The surface covered by this binder was a mostly hydrophobic patch near the target's N terminus, formed by a helix, nearby strand residues and several loops, with acidic side chains along its rim. The target was a HIT family protein from Actinomycetaceae, and the binder a 68-residue minibinder. All structures and binding outcomes here were computed, not measured.

Target sequence: MSTVFEMIIDGQIPSKFIWADDQCVAISTIEPIEAGHTLVIPRQAIDKWTDLPPALLDHLFRVAQIIGRAQEQAFDVPRSAVIIAGFEVPHMHIHVVPAHTEAAVQLPRARAASDEELTVAAQSLREVLRQSGYEQHVPLELGSPRVS

Starting binder: NNKTDEEKYEAMFKSAREYLEKLRAEGLTDPERIAQKLRGELRWSMLWFKLDHTPEDLDEFVRRVMSQ

Here is the predicted structure of the unmutated complex.
Amino acid sequence: MSTVFEMIIDGQIPSKFIWADDQCVAISTIEPIEAGHTLVIPRQAIDKWTDLPPALLDHLFRVAQIIGRAQEQAFDVPRSAVIIAGFEVPHMHIHVVPAHTEAAVQLPRARAASDEELTVAAQSLREVLRQSGYEQHVPLELGSPRVS
Amino acid sequence: NNKTDEEKYEAMFKSAREYLEKLRAEGLTDPERIAQKLRGELRWSMLWFKLDHTPEDLDEFVRRVMSQ
Repeated sequence: MSTVFEMIIDGQIPSKFIWADDQCVAISTIEPIEAGHTLVIPRQAIDKWTDLPPALLDHLFRVAQIIGRAQEQAFDVPRSAVIIAGFEVPHMHIHVVPAHTEAAVQLPRARAASDEELTVAAQSLREVLRQSGYEQHVPLELGSPRVS
Repeated sequence: NNKTDEEKYEAMFKSAREYLEKLRAEGLTDPERIAQKLRGELRWSMLWFKLDHTPEDLDEFVRRVMSQ
């Protein structure tokens, strides 16, 4: 019953954490379409977004909105794009992608990025979130979801 | 971070077998549909665990999981 995202949240797989609260986390994707491409992931492993309890759905989209605003500031992009697909992992997640153009919604354009590139982008987002009043939700260390 | 490659493969295959059991319990019987779902889960796990692989490796791993 452990999805890859549950293993990431439990600390079994390394990741770069941008946001954490009681209901969800946000992490850098390992294959970004654009620098700062972020995944908003419920702690509860629900396969299809259409099966989300309404309150969890609302919360996930609120966090996605916050992340998207931070992306616009951190990366000076005109848009933040949102994609929900979920064909590869039975644990729904929201792709929140800094978007210079509509190419940002083309999942097949995703490419591996270096650890340094992922770290720089994640830290830029984390700093914008701290400055925007969300410091209580920015994890203390990049590699852990712990906020206190 | 402290897992050996062997431990990573063990965790990956354990997760994939649990997913297969879930798919069958939900009534999915089409082997092509099952293989496609397992391939996605395994690919994502290998990427996040940073395990080197070829597309042929993924195909073999899917076959291994499904033969159980």

In the starting model, the binder's second helix laid Trp44, Leu47, Trp48 and Phe49 across the patch, while its Arg43 formed salt bridges with target Glu31 and Glu88. From the first helix, Ser15 and Glu18 hydrogen-bonded to the backbone of target Ser2, and Tyr19 rested on target Pro90.

The first variant combined p.Lys3Gln, p.Gly40Lys and p.Leu47Tyr, and was predicted to bind far worse than the start. Binder Lys3, in the opening loop, had leaned on target Gln12. On the second helix, Gly40 had grazed target Glu88 and Leu47 had covered target Ile30 and Glu31. The variant could not be placed reliably on the target, and no single change could be blamed.

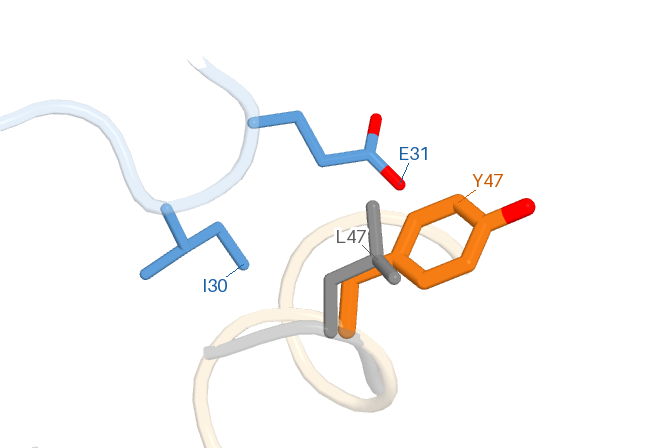
The p.Leu47Tyr change beside target Ile30 and Glu31, with the old side chain gray, the new one orange and target residues blue. In every panel, a dashed line is a polar contact in that particular model; the discussion ignores those that don't recur across predictions.

For p.Ala16Val, the computed result was a gain over the start. Neither alanine nor valine at this first-helix position kept a steady hold on the target. Elsewhere, binder Ser15 gained contact with target Met7, and binder Glu41 a hydrogen bond to the backbone of target Val4. The larger side chain may have adjusted how the helices sat. Val16 was carried forward.

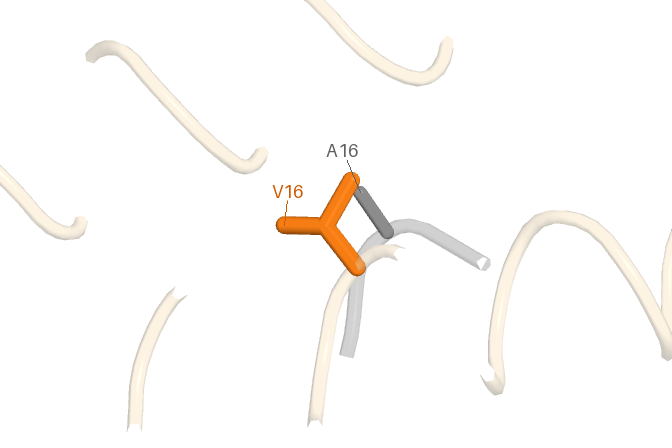
The p.Ala16Val change, with no target residue near enough to be drawn.

With p.Asn1Ser, predicted affinity stayed about level with the best design so far. Binder Asn1 had only brushed target Gly11, and serine was similarly loose beside target Gln12 and Pro14. A swap between small polar residues at a chain end probably had little to act on, and it was not kept.

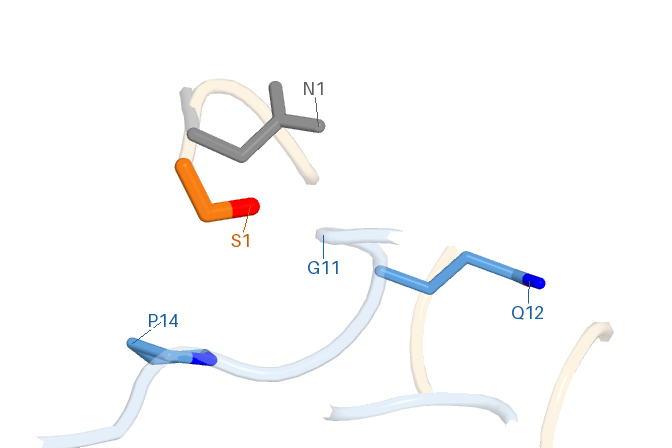
The p.Asn1Ser change near target Gly11, Gln12 and Pro14.

The p.Arg43His change made modelled binding much weaker. Binder Arg43 had paired with target Glu31 and Glu88, and with histidine there was no convincing bound arrangement. Histidine is shorter and mostly uncharged at neutral pH, so it likely supplied neither the reach nor the charge for those carboxylates.

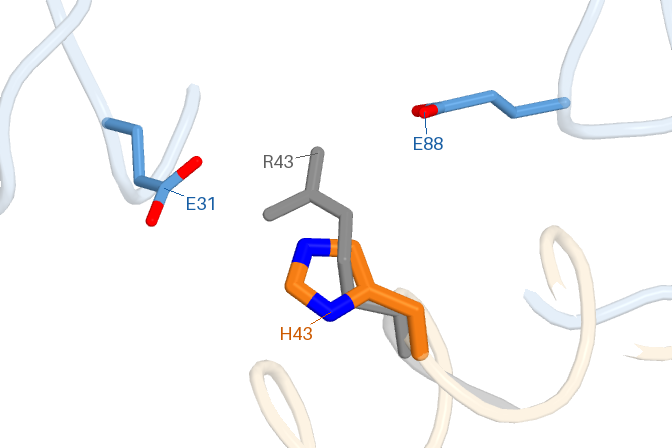
The p.Arg43His change beside target Glu31 and Glu88.

Compared with the best design so far, a variant carrying p.Ala11Gln, p.Ser15Thr and p.Phe49Ser was expected to bind far more weakly. Binder Ala11 had skimmed target Met7, binder Ser15 had engaged Met7 and the target Ser2 backbone, and binder Phe49 had rested against target Ile13. No dependable complex emerged. Losing the aromatic cover over Ile13 was a reasonable suspect, although the first-helix changes could also have contributed.

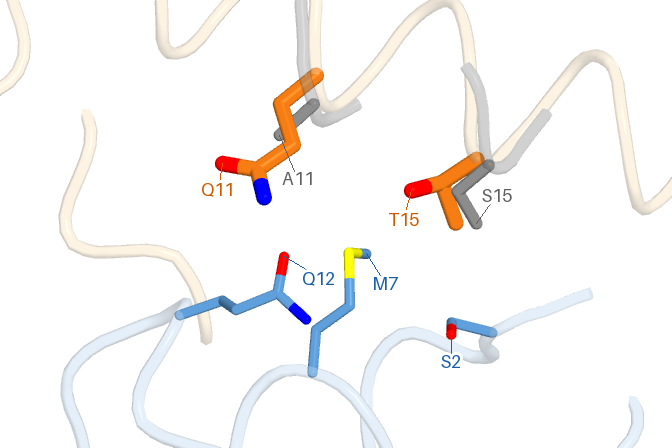
The p.Ser15Thr and p.Ala11Gln changes near target Ser2, Met7 and Gln12, with the variant superimposed on the earlier pose.

The p.Arg43Gln variant lost heavily on predicted affinity. Its placement was uncertain, leaving no clear substitute for the salt bridges to target Glu31 and Glu88. Glutamine can donate hydrogen bonds but has no charge, so this result and the histidine one suggested that polarity alone was insufficient here.

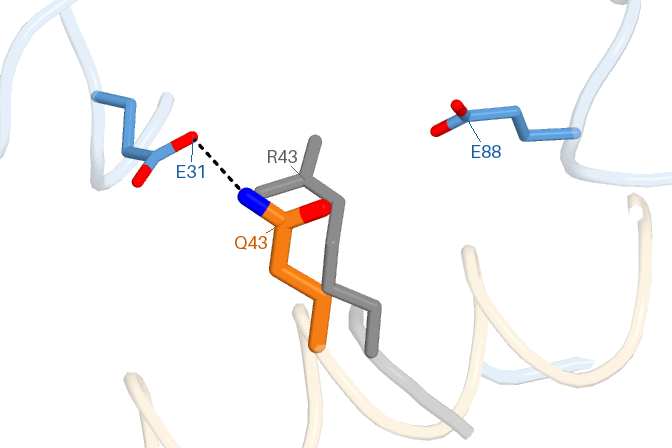
The p.Arg43Gln change beside target Glu31 and Glu88.

With p.Ser15Trp, p.Glu41Arg and p.Trp48Ser in place, the binder was predicted to bind far worse. Binder Trp48 had nestled among target Val4, Ile8, Ile13, Ser15, Ile27, Thr29 and Ile30, a largely nonpolar site that serine could hardly fill. The other changes put bulk where binder Ser15 met target Ser2 and reversed the charge where binder Glu41 met target Thr3 and Val4. Without a trustworthy complex or separate tests, these effects could not be untangled.

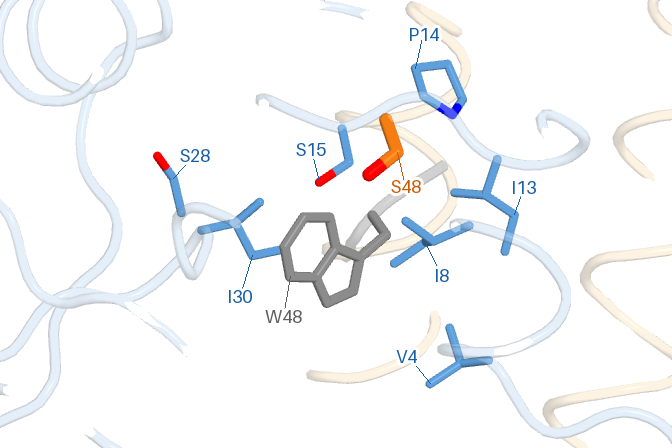
The p.Trp48Ser change among target residues including Val4, Ile8, Ile13 and Ile30.

For p.Gly40His, p.Ser45Trp and p.Leu47Ile together, the calculation gave a large loss. Binder Gly40 had made only glancing contact with target Glu88, as had binder Ser45 with target Val4 and Met7, while binder Leu47 lay on target Ile30 and Glu31. The variant had no well-defined binding mode. Large rings replacing small residues may have crowded the interface, though none was tested alone.

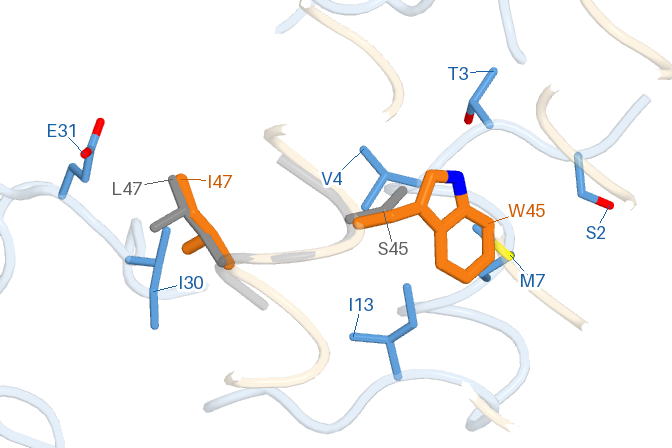
The p.Ser45Trp and p.Leu47Ile changes near target Val4, Met7, Ile30 and Glu31, with the variant superimposed on the earlier pose.

With p.Tyr19Val, predicted affinity rose. Binder Tyr19 had contacted target Met1 and Pro90; valine kept Pro90 and met Thr3 instead. Along the first helix, Ser15 gained contact with target Ser2, Glu18 a hydrogen bond to its backbone, and Lys22 contact with target Met1, although binder Trp48 lost target Val4. The smaller side chain perhaps let this helix settle against the target's N terminus. This became the best design so far.

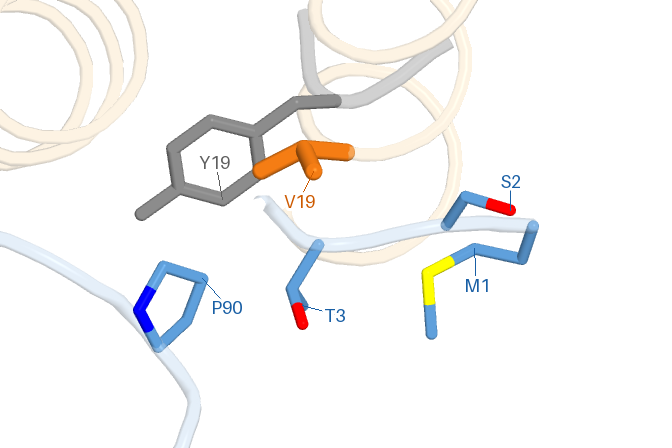
The p.Tyr19Val change beside target Met1, Ser2, Thr3 and Pro90.

Combining p.Val19Tyr, p.Glu41Tyr and p.Trp44Val made modelled binding stronger. Binder Tyr19 returned to target Met1 and Pro90. Binder Tyr41 kept the hydrogen bond to the target Val4 backbone and spread over Met1, Val4, Val89 and Pro90, nonpolar neighbours that plausibly suited a ring better than a carboxylate, though its backbone bond to target Glu88 was gone. Binder Val44 still touched target Glu88 and Val89, giving up tryptophan's contacts with Val4 and Ile30 and its hydrogen bond to Glu88.

Elsewhere, binder Trp48 regained target Val4 and binder Ser15 lost some packing. Binder Lys22 left target Met1 for a salt bridge with target Asp47, which also lay near the like-charged binder Glu26. All three changes were carried forward, with the credit belonging to the set.

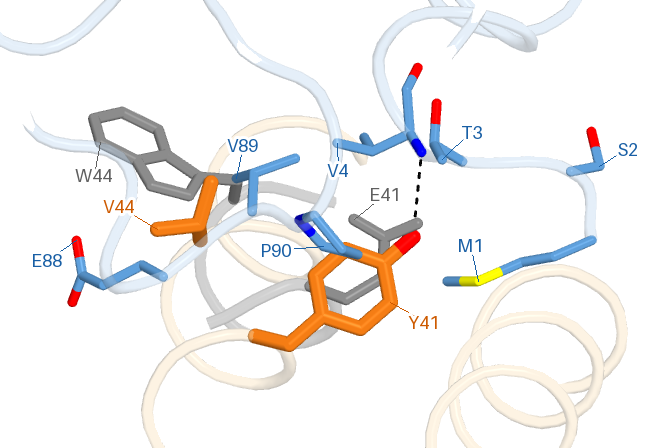
The p.Glu41Tyr and p.Trp44Val changes among target residues including Met1, Val4, Glu88, Val89 and Pro90.

Next to that design, the variant with p.Tyr19Phe, p.Arg43Ser and p.Phe49His was expected to bind much more weakly. It removed the hydroxyl from binder Tyr19, took away the charge facing target Glu31 and Glu88, and put a more polar ring where binder Phe49 had covered target Met7 and Ile13. Either of the last two looked costly, but the modelled complex was too uncertain to say more.

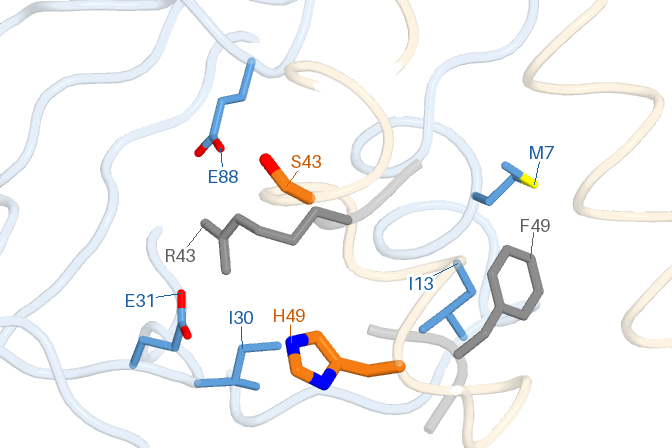
The p.Phe49His and p.Arg43Ser changes near target Met7, Ile13, Glu31 and Glu88, with the variant superimposed on the earlier pose.

Tried on the updated binder, p.Arg43Gln lost on predicted affinity. Arginine had still bridged to target Glu31 and Glu88, whereas glutamine made no lasting contact with the target. That again pointed to a need for positive charge at this acidic edge.

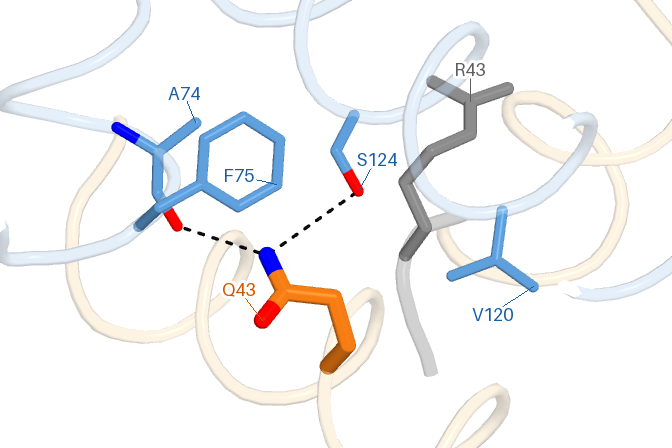
The p.Arg43Gln change with target Ala74, Phe75, Val120 and Ser124, the old binder superimposed on the new pose.

With p.Val44Trp alone, the binder was predicted to bind far worse. Valine had sat against target Glu88 and Val89; tryptophan kept Val89 and reached Phe5 but lost Glu88. This reversal isolated one member of the earlier trio and favored valine in this setting, possibly because a second large ring fitted poorly one turn from binder Tyr41.

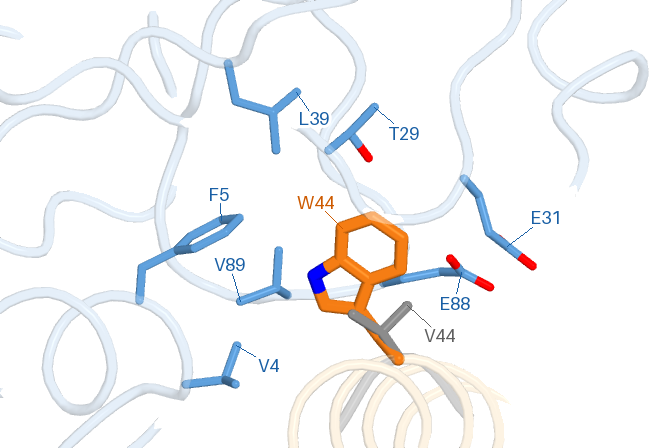
The p.Val44Trp change among target residues including Phe5, Glu88 and Val89.

For p.Lys22His, p.Leu47Trp and p.Phe49Trp, the computed result was a large loss. Binder Lys22 had paired with target Asp47, Leu47 had lain against target Ile30 and Glu31, and Phe49 against target Met7 and Ile13. No credible docking arrangement remained. Lost charge, excess bulk or both could have been responsible.

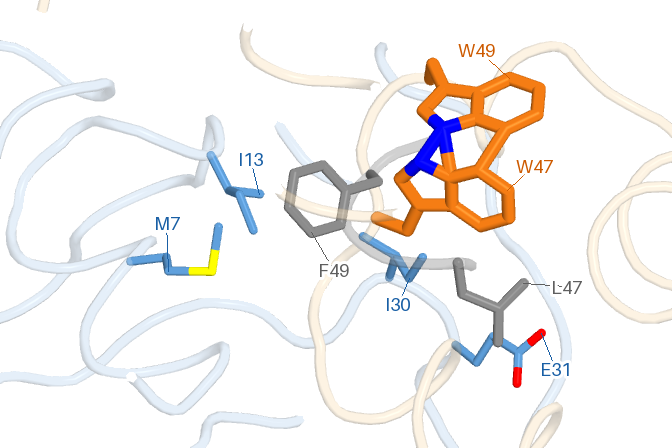
The p.Leu47Trp and p.Phe49Trp changes beside target Met7, Ile13, Ile30 and Glu31.

With p.Lys22Ser, predicted affinity fell sharply. The salt bridge to target Asp47 disappeared, serine found no stable partner, and binder Tyr41 lost contact with target Met1. Lysine probably anchored this end of the first helix, and it may also have offset repulsion between binder Glu26 and target Asp47.

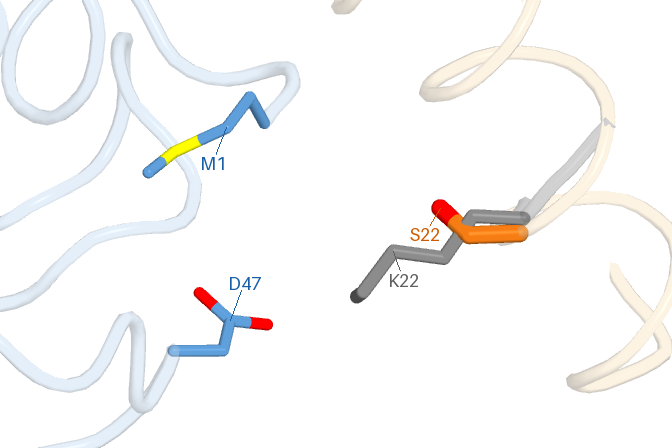
The p.Lys22Ser change near target Met1 and Asp47.

Together, p.Tyr19Leu, p.Val44Gln and p.Trp48Ser made modelled binding much weaker. Binder Tyr19 had met target Met1 and Pro90, Val44 had met target Glu88 and Val89, and Trp48 had occupied the site lined by target Val4, Phe5, Ile8, Ile27, Thr29 and Ile30. Like the earlier variant with serine at 48, this one could not be positioned with confidence. That fitted a central role for the tryptophan, though other changes accompanied it both times.

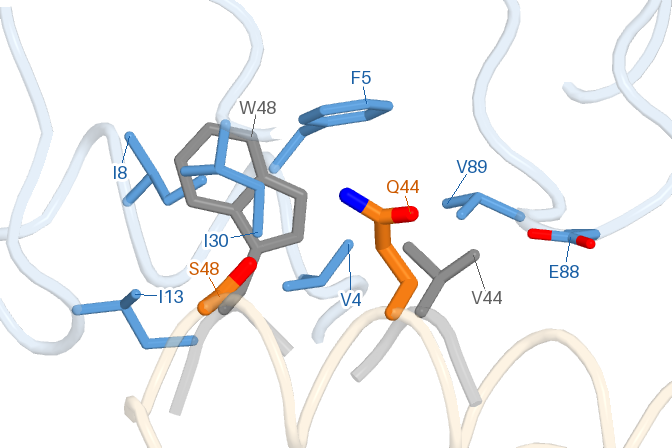
The p.Trp48Ser and p.Val44Gln changes among target residues including Val4, Phe5, Ile8, Ile30, Glu88 and Val89.

Set against the best design so far, the p.Leu47Tyr variant was expected to bind more weakly. Both leucine and tyrosine lay against target Ile30 and Glu31, so the contacts did not explain the difference.

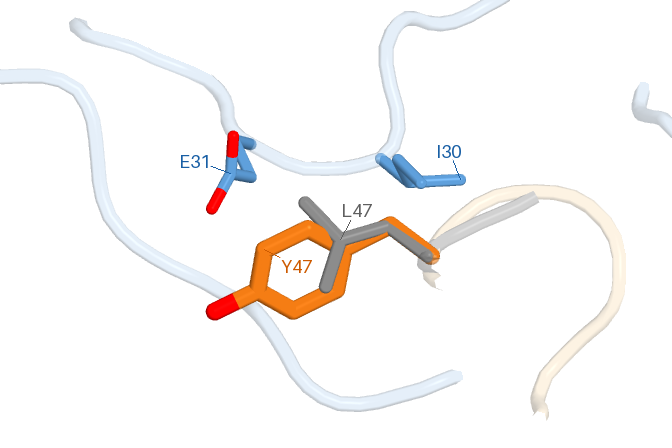
The p.Leu47Tyr change beside target Ile30 and Glu31.

The p.Tyr41His variant lost on predicted affinity by a wide margin. Binder Tyr41 had covered target Met1, Val4, Val89 and Pro90 and hydrogen-bonded to the Val4 backbone, whereas histidine merely grazed target Glu88 and Pro90. The smaller, more polar ring apparently could not span the gap between the target's N terminus and that loop.

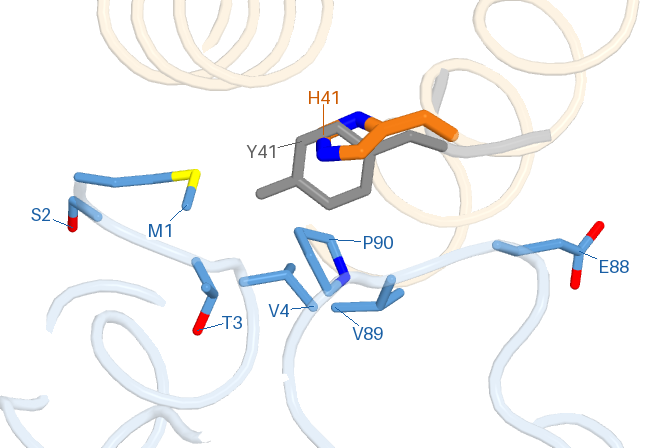
The p.Tyr41His change among target residues including Met1, Val4, Glu88, Val89 and Pro90.

With p.Glu18Ser, p.Ser45Leu and p.Leu47Lys in place, the binder was predicted to bind better. Binder Ser18 stayed against target Met1 but lacked glutamate's hydrogen bond to the Ser2 backbone. Binder Leu45 turned a faint touch on target Val4 into proper hydrophobic contact. Binder Lys47 gave up target Ile30 and formed a salt bridge with target Glu31, while binder Arg43 lost its own bridge to that residue, and binder Tyr19 and Tyr41 lost target Met1. Better cover of Val4 and the new charge pair may have outweighed those losses, but neither was isolated. All three changes were kept.

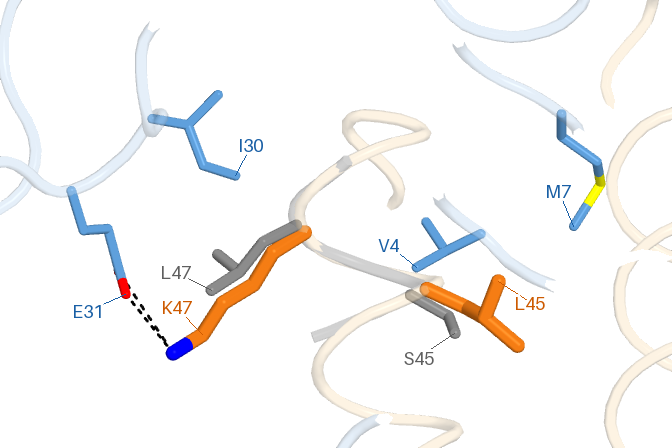
The p.Leu47Lys and p.Ser45Leu changes beside target Val4, Met7, Ile30 and Glu31.

That variant was the best design overall: NNKTDEEKYEAMFKSVRSYLEKLRAEGLTDPERIAQKLRGYLRVLMKWFKLDHTPEDLDEFVRRVMSQ

It carried p.Ala16Val, p.Glu18Ser, p.Glu41Tyr, p.Trp44Val, p.Ser45Leu and p.Leu47Lys, with position 19 back at its original tyrosine. It was predicted to bind far better than the start, and its interface was modelled with confidence.

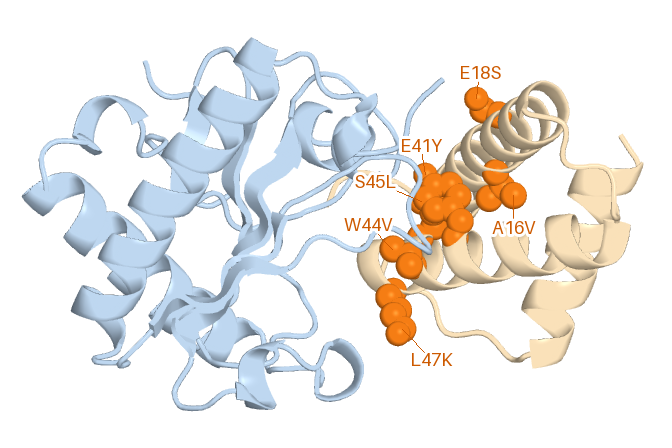
The whole final complex, with the target pale blue, the binder pale orange and side chains that differ from the start as orange spheres.

For this target, the predictions favored a hydrophobic centre carried by the binder's second helix. That meant Trp48 among target Val4, Ile8, Ile13, Ile27 and Ile30, Phe49 over target Met7 and Ile13, and Leu45 on target Val4, although these positions were only ever changed in combinations. Single changes gave firmer support to Tyr41, which joined nonpolar contact to a backbone hydrogen bond, and to compact Val44 beside it. On the first helix, Val16 seemed to help indirectly, and either tyrosine or valine at 19 could cover target Pro90.

Around that centre, the predictions favored long, positively charged side chains facing the acidic rim: binder Lys22 for target Asp47, and binder Arg43 or Lys47 for target Glu31. Every replacement of Arg43 did worse while position 47 was leucine, yet it was no longer a steady contact in the final complex, and its value there went untested. The things to avoid were neutralizing those charges, putting small or polar residues at 48 and 49, shortening Tyr41 to histidine, and placing large aromatics at 47 or, alongside Tyr41, at 44.